Side-chain preferences of a minibinder against a YscD cytoplasmic domain-containing protein

The target, a YscD cytoplasmic domain-containing protein from Gammaproteobacteria, or possibly one domain of it: MGSAAHNRILHTITPFPLHRHFQRESRQPCPYARFIILSAPLRGLEMVLKPHKDQNHWSLGSASGVDFYIRDPGLLAYHLCIEHSEDQWMITTHPDSEGCIVNGEPMEMAVIEDGDRLIVGRFELVFLEGACT

The starting minibinder, 71 residues long: RIILDKVIKFKNGNLRLIINGKIYDLDFSKSDKAKAYDEDGKVIARVLRLKSGSYFFALFDGDRILIIVLQ

Predicted structure:
Amino acid sequence: MGSAAHNRILHTITPFPLHRHFQRESRQPCPYARFIILSAPLRGLEMVLKPHKDQNHWSLGSASGVDFYIRDPGLLAYHLCIEHSEDQWMITTHPDSEGCIVNGEPMEMAVIEDGDRLIVGRFELVFLEGACT
Amino acid sequence: RIILDKVIKFKNGNLRLIINGKIYDLDFSKSDKAKAYDEDGKVIARVLRLKSGSYFFALFDGDRILIIVLQ
């Protein structure tokens, strides 16, 4: 029979505020990861995931304080967050949303990869990881 | 305001979260995803266990989402 011993790792985490500076998209090829809106309205809009020194996450929604602001009645104030950690890109939606679609699959949170197609509210997006890390 | 006070990681990969002084036990035996619910039945946390063994946390505070990654 195996041991009943348990290894416990205890971490105390300081909460992070969810505010970030919104950045305008560049007209040059950008090596950073990005979402590109494929659907109307806003077809062709690029949401560039520029690194932050103190946090590796970005918010998307209809609140003025998000990183990627889209004024749309189908989006919550803080509708979706993106995180880059351990060379993986992850997303999660707010629980008051109906989630999102990733490559045709309903998801509430997921690891995403280069070329993945997302539906967020009425917007279809493609994720491009780029060459920058 | 939501505060993740402590995370206890068990050897089997399950977690105990202490959020605003309350205890939430998360079971990862059958899925890499788990949720914590408040007393009103609303989701206050979602956690994804990564293949690396780290955990991706989303904590929900009204319309705000707090992201934490923990090894």

The site is a face of target strands bordered by loops. The strands present Cys81, Met90, Thr92 and Met109 for packing, along with acidic Glu83, while the loops carry Tyr78, Glu86, His94, Pro95 and Glu108. The binder covers this surface mainly with its fifth, sixth and seventh strands.

All structures and binding effects here come from computation, not experiment. Each variant is built on and compared with the baseline, the best design up to that point, and every substitution is in the binder.

Phe60Leu is predicted to impair binding. In the starting design, Phe60 on the binder's sixth strand rests against target Pro95. Aromatic rings often stack well on proline, and leucine may be a poor substitute, but the variant has no reliable modelled pose to confirm this.

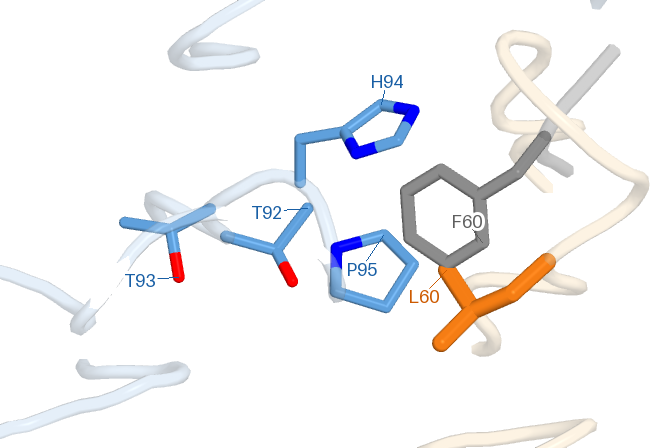
Phe60Leu near target Thr92, Thr93, His94 and Pro95, with the old side chain gray, the new one orange and target residues blue. The close-ups each come from a single predicted structure, whose polar contacts are dashed; the text goes by what most predictions agree on, which may be fewer bonds.

Arg64Lys is predicted to be neutral, and the baseline stays. Arg64, on the binder's seventh strand, lies against target Tyr78. Lysine is also long and positively charged, so it might serve similarly beside the ring, although its placement is uncertain.

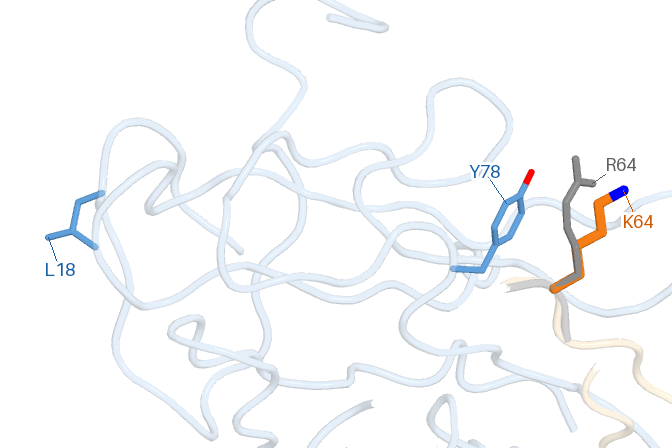
Arg64Lys with target Leu18 and Tyr78.

Leu4Met leaves predicted affinity about the same and is not kept. Leu4 sits in a binder loop with no consistent target contact. The variant cannot be placed with confidence, but a mild hydrophobic exchange at such a position plausibly matters little.

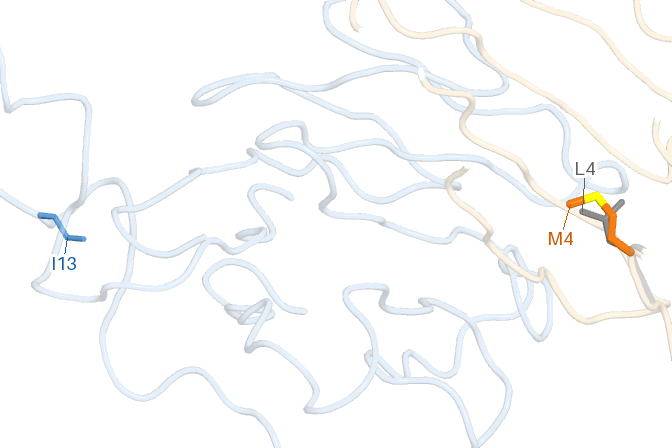
Leu4Met with target Ile13.

Ile67Pro is predicted to be strongly beneficial and becomes the baseline. On the seventh strand, isoleucine touches target Cys81 and Glu83. Proline keeps Cys81 and meets target His57 in place of Glu83, while binder Ile65 gains contact with target Leu80. Proline often disrupts strands because it lacks a backbone NH, but here its compact, rigid ring may let the strand settle more snugly against the target.

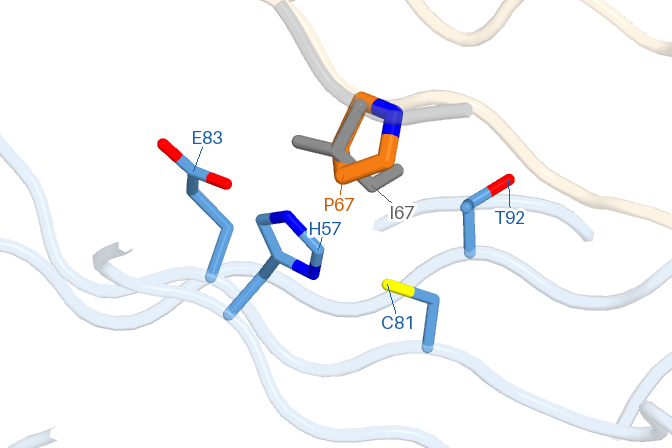
Ile67Pro among target His57, Cys81, Glu83 and Thr92.

With Phe56Met, predicted affinity decreases. From the sixth strand, phenylalanine spans target Glu83, Met90, Thr92 and Met109, whereas methionine reaches only Glu83 and Met90. Binder Leu48 also loses target Ala110. A broad ring seems to cover this patch better than a narrow, flexible chain.

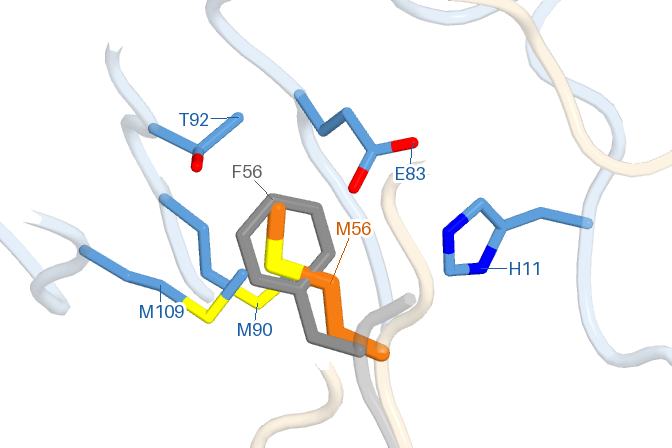
Phe56Met, with the old binder laid onto the new pose, near target His11, Glu83, Met90, Thr92 and Met109.

Ile65Asn is expected to hurt greatly. Ile65, on the binder's seventh strand, nestles against target Leu80, Cys81 and His94. No dependable pose emerges for the variant, but a polar amide would probably give up hydrophobic packing and be costly to remove from water.

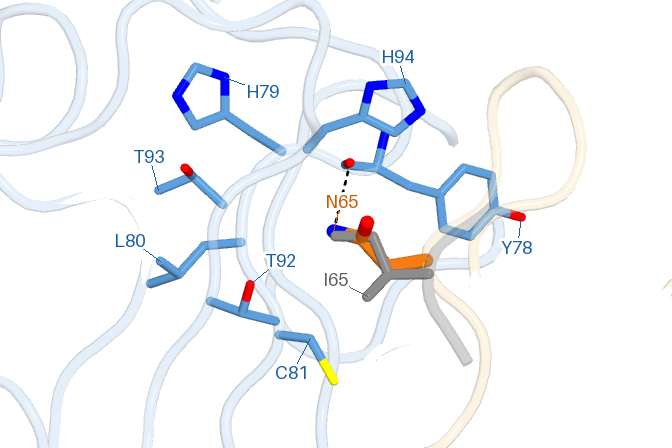
Ile65Asn with target Tyr78 to Cys81 and Thr92 to His94.

Ile65Val is far inferior by the score. Valine, one carbon smaller, still touches target Cys81 and His94 but no longer reaches Leu80. Elsewhere, binder Asp63 gains contact with target Tyr78, and binder Lys33 loses its hydrogen bond to the backbone of target Met109. Hydrophobic character alone appears insufficient here, and reach may matter too.

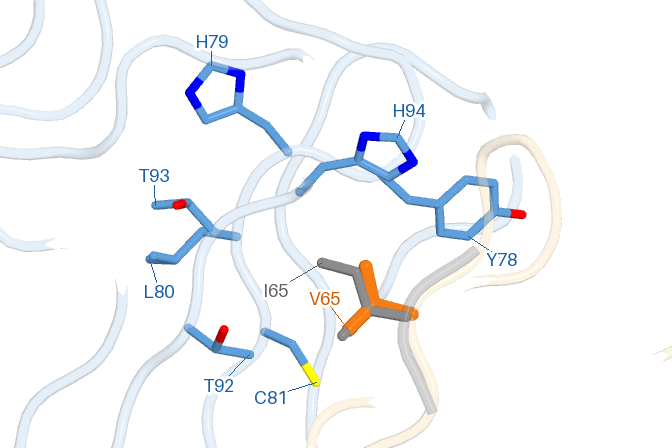
Ile65Val beside target residues including Leu80, Cys81 and His94.

Val47Glu is predicted to be strongly deleterious. Val47, on the binder's fifth strand, only grazes target Met109, and the variant has no trustworthy pose, so the contacts do not explain the loss. The new charge might disturb the binder's own fold.

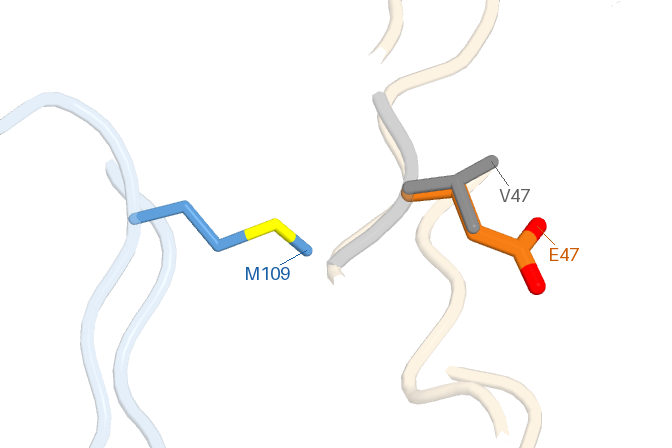
Val47Glu with target Met109.

Predicted affinity decreases sharply with Ile65Trp. Isoleucine fits against target Leu80, Cys81 and His94, while the tryptophan complex cannot be modelled confidently. The large ring may simply not fit. Taken with valine and asparagine, this suggests a need for a particular nonpolar shape.

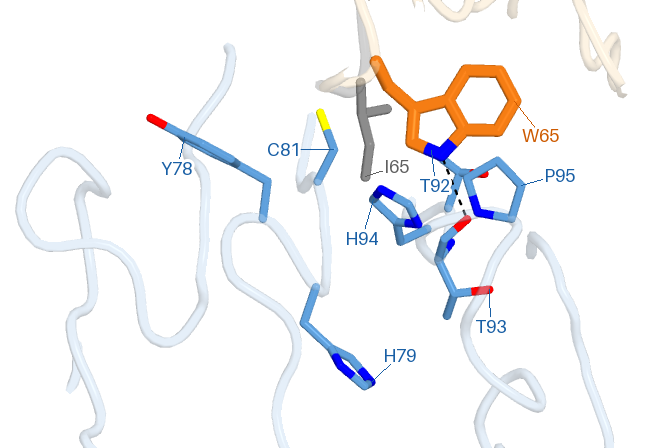
Ile65Trp near target Tyr78, His79, Cys81 and Thr92 to Pro95.

Arg46Lys is inferior by the score. From the fifth strand, arginine hydrogen-bonds to target Thr92 and the backbones of Thr93 and Glu108, and lies along Glu108 and Met109. Lysine keeps that packing and the Thr93 bond, and adds a salt bridge to target Glu108 and contact with Pro95, but loses the other hydrogen bonds. Binder Phe60 gains target Thr92, while binder Lys33 loses its bond to target Met109. Positive charge apparently cannot replace arginine's ability to donate hydrogen bonds in several directions.

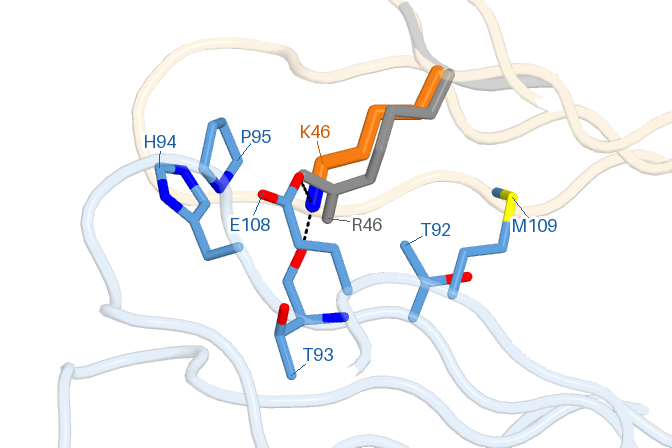
Arg46Lys with target Thr92 to Pro95, Glu108 and Met109.

Ile68Met is predicted to improve binding and joins Ile67Pro in the baseline. This seventh-strand isoleucine has no stable target contact, and methionine merely brushes target Glu83. Binder Phe56 gains target Ile91 and binder Val69 gains target Met90, though the bond from binder Lys33 to target Met109 is lost. The benefit may be indirect, arising from how nearby side chains are seated.

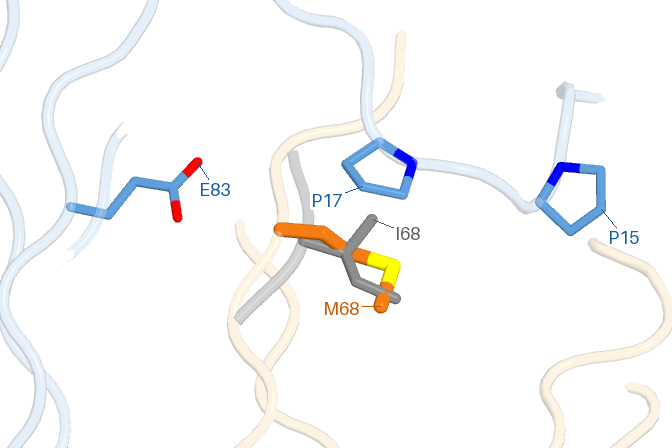
Ile68Met, with the old binder overlaid on the new pose, near target Pro15, Pro17 and Glu83.

Leu50Asp is predicted to impair binding severely. Leu50, on the binder's fifth strand, leans on target Met90. The variant's pose is uncertain, but a short carboxylate is a poor partner for methionine and could be repelled by nearby target Glu86.

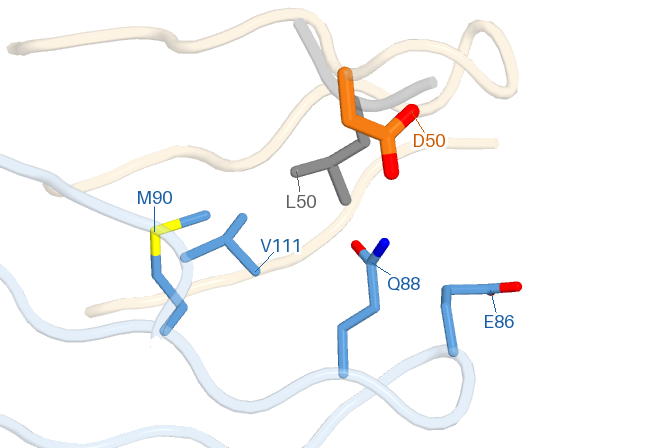
Leu50Asp with target Glu86, Gln88, Met90 and Val111.

A large decrease in predicted affinity follows Val69Glu. The seventh-strand valine contacts target Glu83, Ser85 and Met90. Glutamate would presumably bring a negative charge against an already acidic patch, though there is no reliable structure to show it.

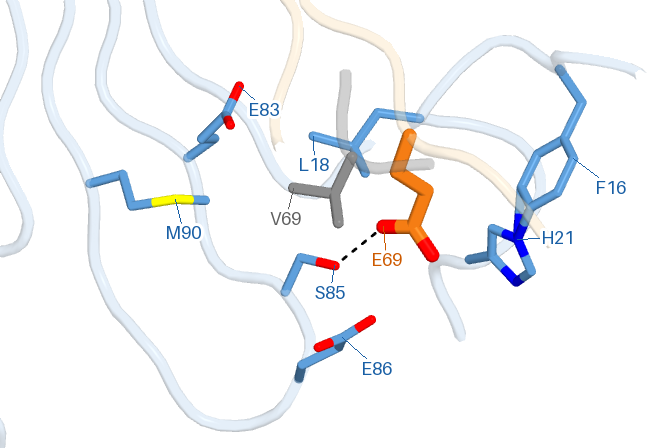
Val69Glu beside target residues including Glu83, Ser85, Glu86 and Met90.

Arg64Asn is expected to hurt. In the current baseline, arginine both lies against target Tyr78 and hydrogen-bonds to it, whereas asparagine makes only glancing contact with target Tyr78 and His94. Given the neutral result for lysine, length, positive charge or both seem useful here.

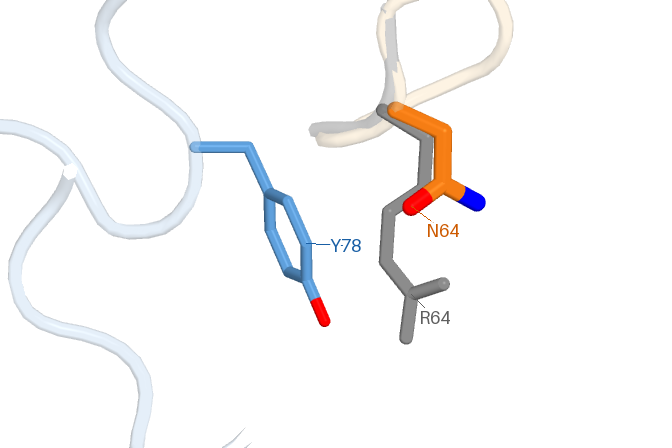
Arg64Asn with target Tyr78.

Phe57Ile is superior by the score and is carried into the baseline. Phenylalanine at this sixth-strand position has no persistent target contact, and isoleucine scarcely reaches target Met109, so the contacts leave the gain unexplained. Isoleucine's preference for strands may help support the binder's sheet.

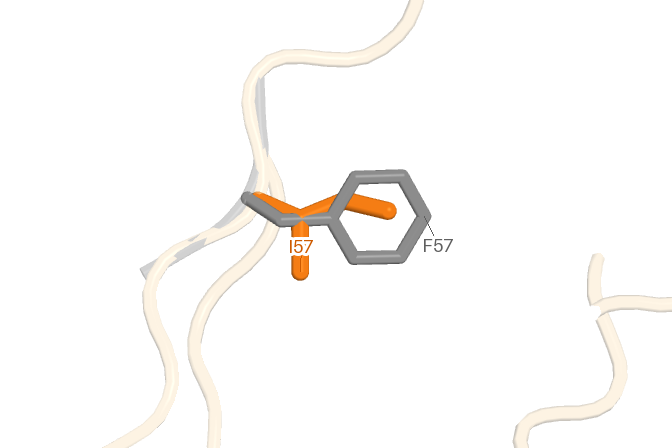
Phe57Ile, with no target residue close enough to be drawn.

Ile65Gln is predicted to be highly deleterious. Glutamine retains contact with target Cys81 and His94 and adds hydrogen bonds to the backbones of target Tyr78 and His79, but, like valine, it loses Leu80. The new bonds apparently do not repay the loss of isoleucine's nonpolar fit.

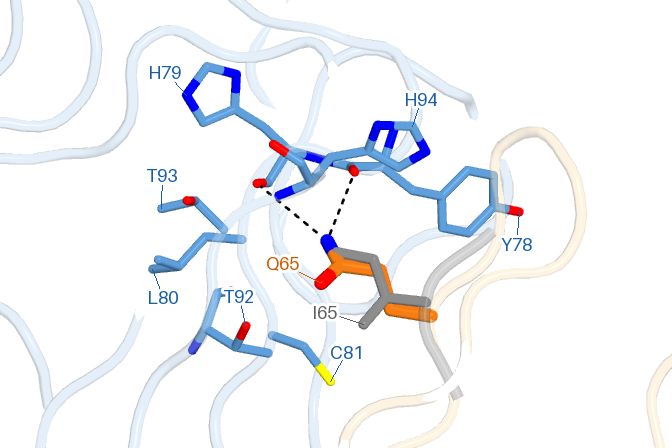
Ile65Gln with target Tyr78 to Cys81 and Thr92 to His94.

Arg46Asp greatly decreases predicted affinity. Aspartate still touches target Met109 but loses arginine's hydrogen bonds and the salt bridge to target Glu108 present in this baseline, putting a like charge near that glutamate instead. Binder Met68 gains a backbone hydrogen bond to target Glu83, while binder Val69 loses contact with it. Repulsion on top of lost bonds would explain why aspartate costs more than lysine.

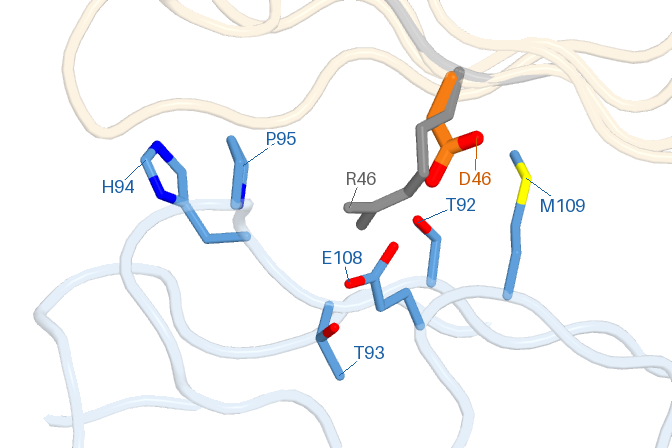
Arg46Asp with target Thr92 to Pro95, Glu108 and Met109.

Leu50Lys is predicted to be deleterious. Lysine keeps leucine's contact with target Met90, and adds a salt bridge to target Glu86 and a hydrogen bond to Gln88. However, binder Val69 loses its packing against target Glu83 and Met90. The penalty is milder than with aspartate, perhaps because lysine offers a hydrocarbon stem and a complementary charge, yet a nonpolar side chain still seems to suit this spot best.

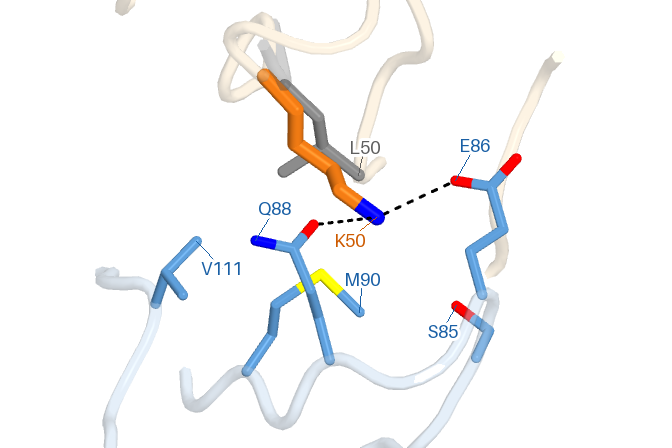
Leu50Lys with target Ser85, Glu86, Gln88, Met90 and Val111.

The best design overall is Phe57Ile+Ile67Pro+Ile68Met, which has a confidently modelled interface and is predicted to bind far better than the start: RIILDKVIKFKNGNLRLIINGKIYDLDFSKSDKAKAYDEDGKVIARVLRLKSGSYFIALFDGDRILPMVLQ

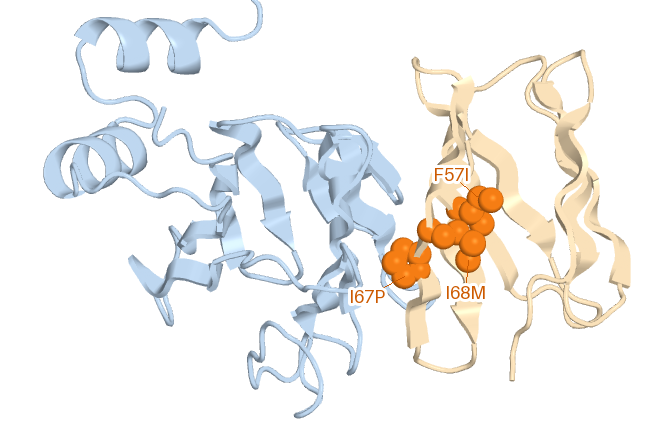
The whole final complex, with the target pale blue, the binder pale orange and side chains that differ from the start as orange spheres.

Against this target, the predictions favor a closely fitted nonpolar face. On the binder, that means isoleucine at 65 against target Leu80, Cys81 and His94, and proline at 67 against target His57 and Cys81. It also means aromatic rings at 56, over target Met90, Thr92 and Met109, and at 60, beside target Pro95, with binder Leu50 and Val69 meeting target Met90. Isoleucine at binder position 57 and methionine at 68 are favored too, probably for indirect reasons.

Among polar binder residues, the predictions favor arginine at 46, for its hydrogen bonds and its pairing with target Glu108, and a long, positive side chain at 64 beside target Tyr78. Binder Ser52, Ser54 and Gln71 hydrogen-bond to target Glu86 in the model, though no variant tests them. The predictions argue against acidic residues at binder positions 46, 47, 50 and 69, against smaller, bulkier or polar replacements at 65, and against trading well-fitted packing for an extra hydrogen bond or salt bridge.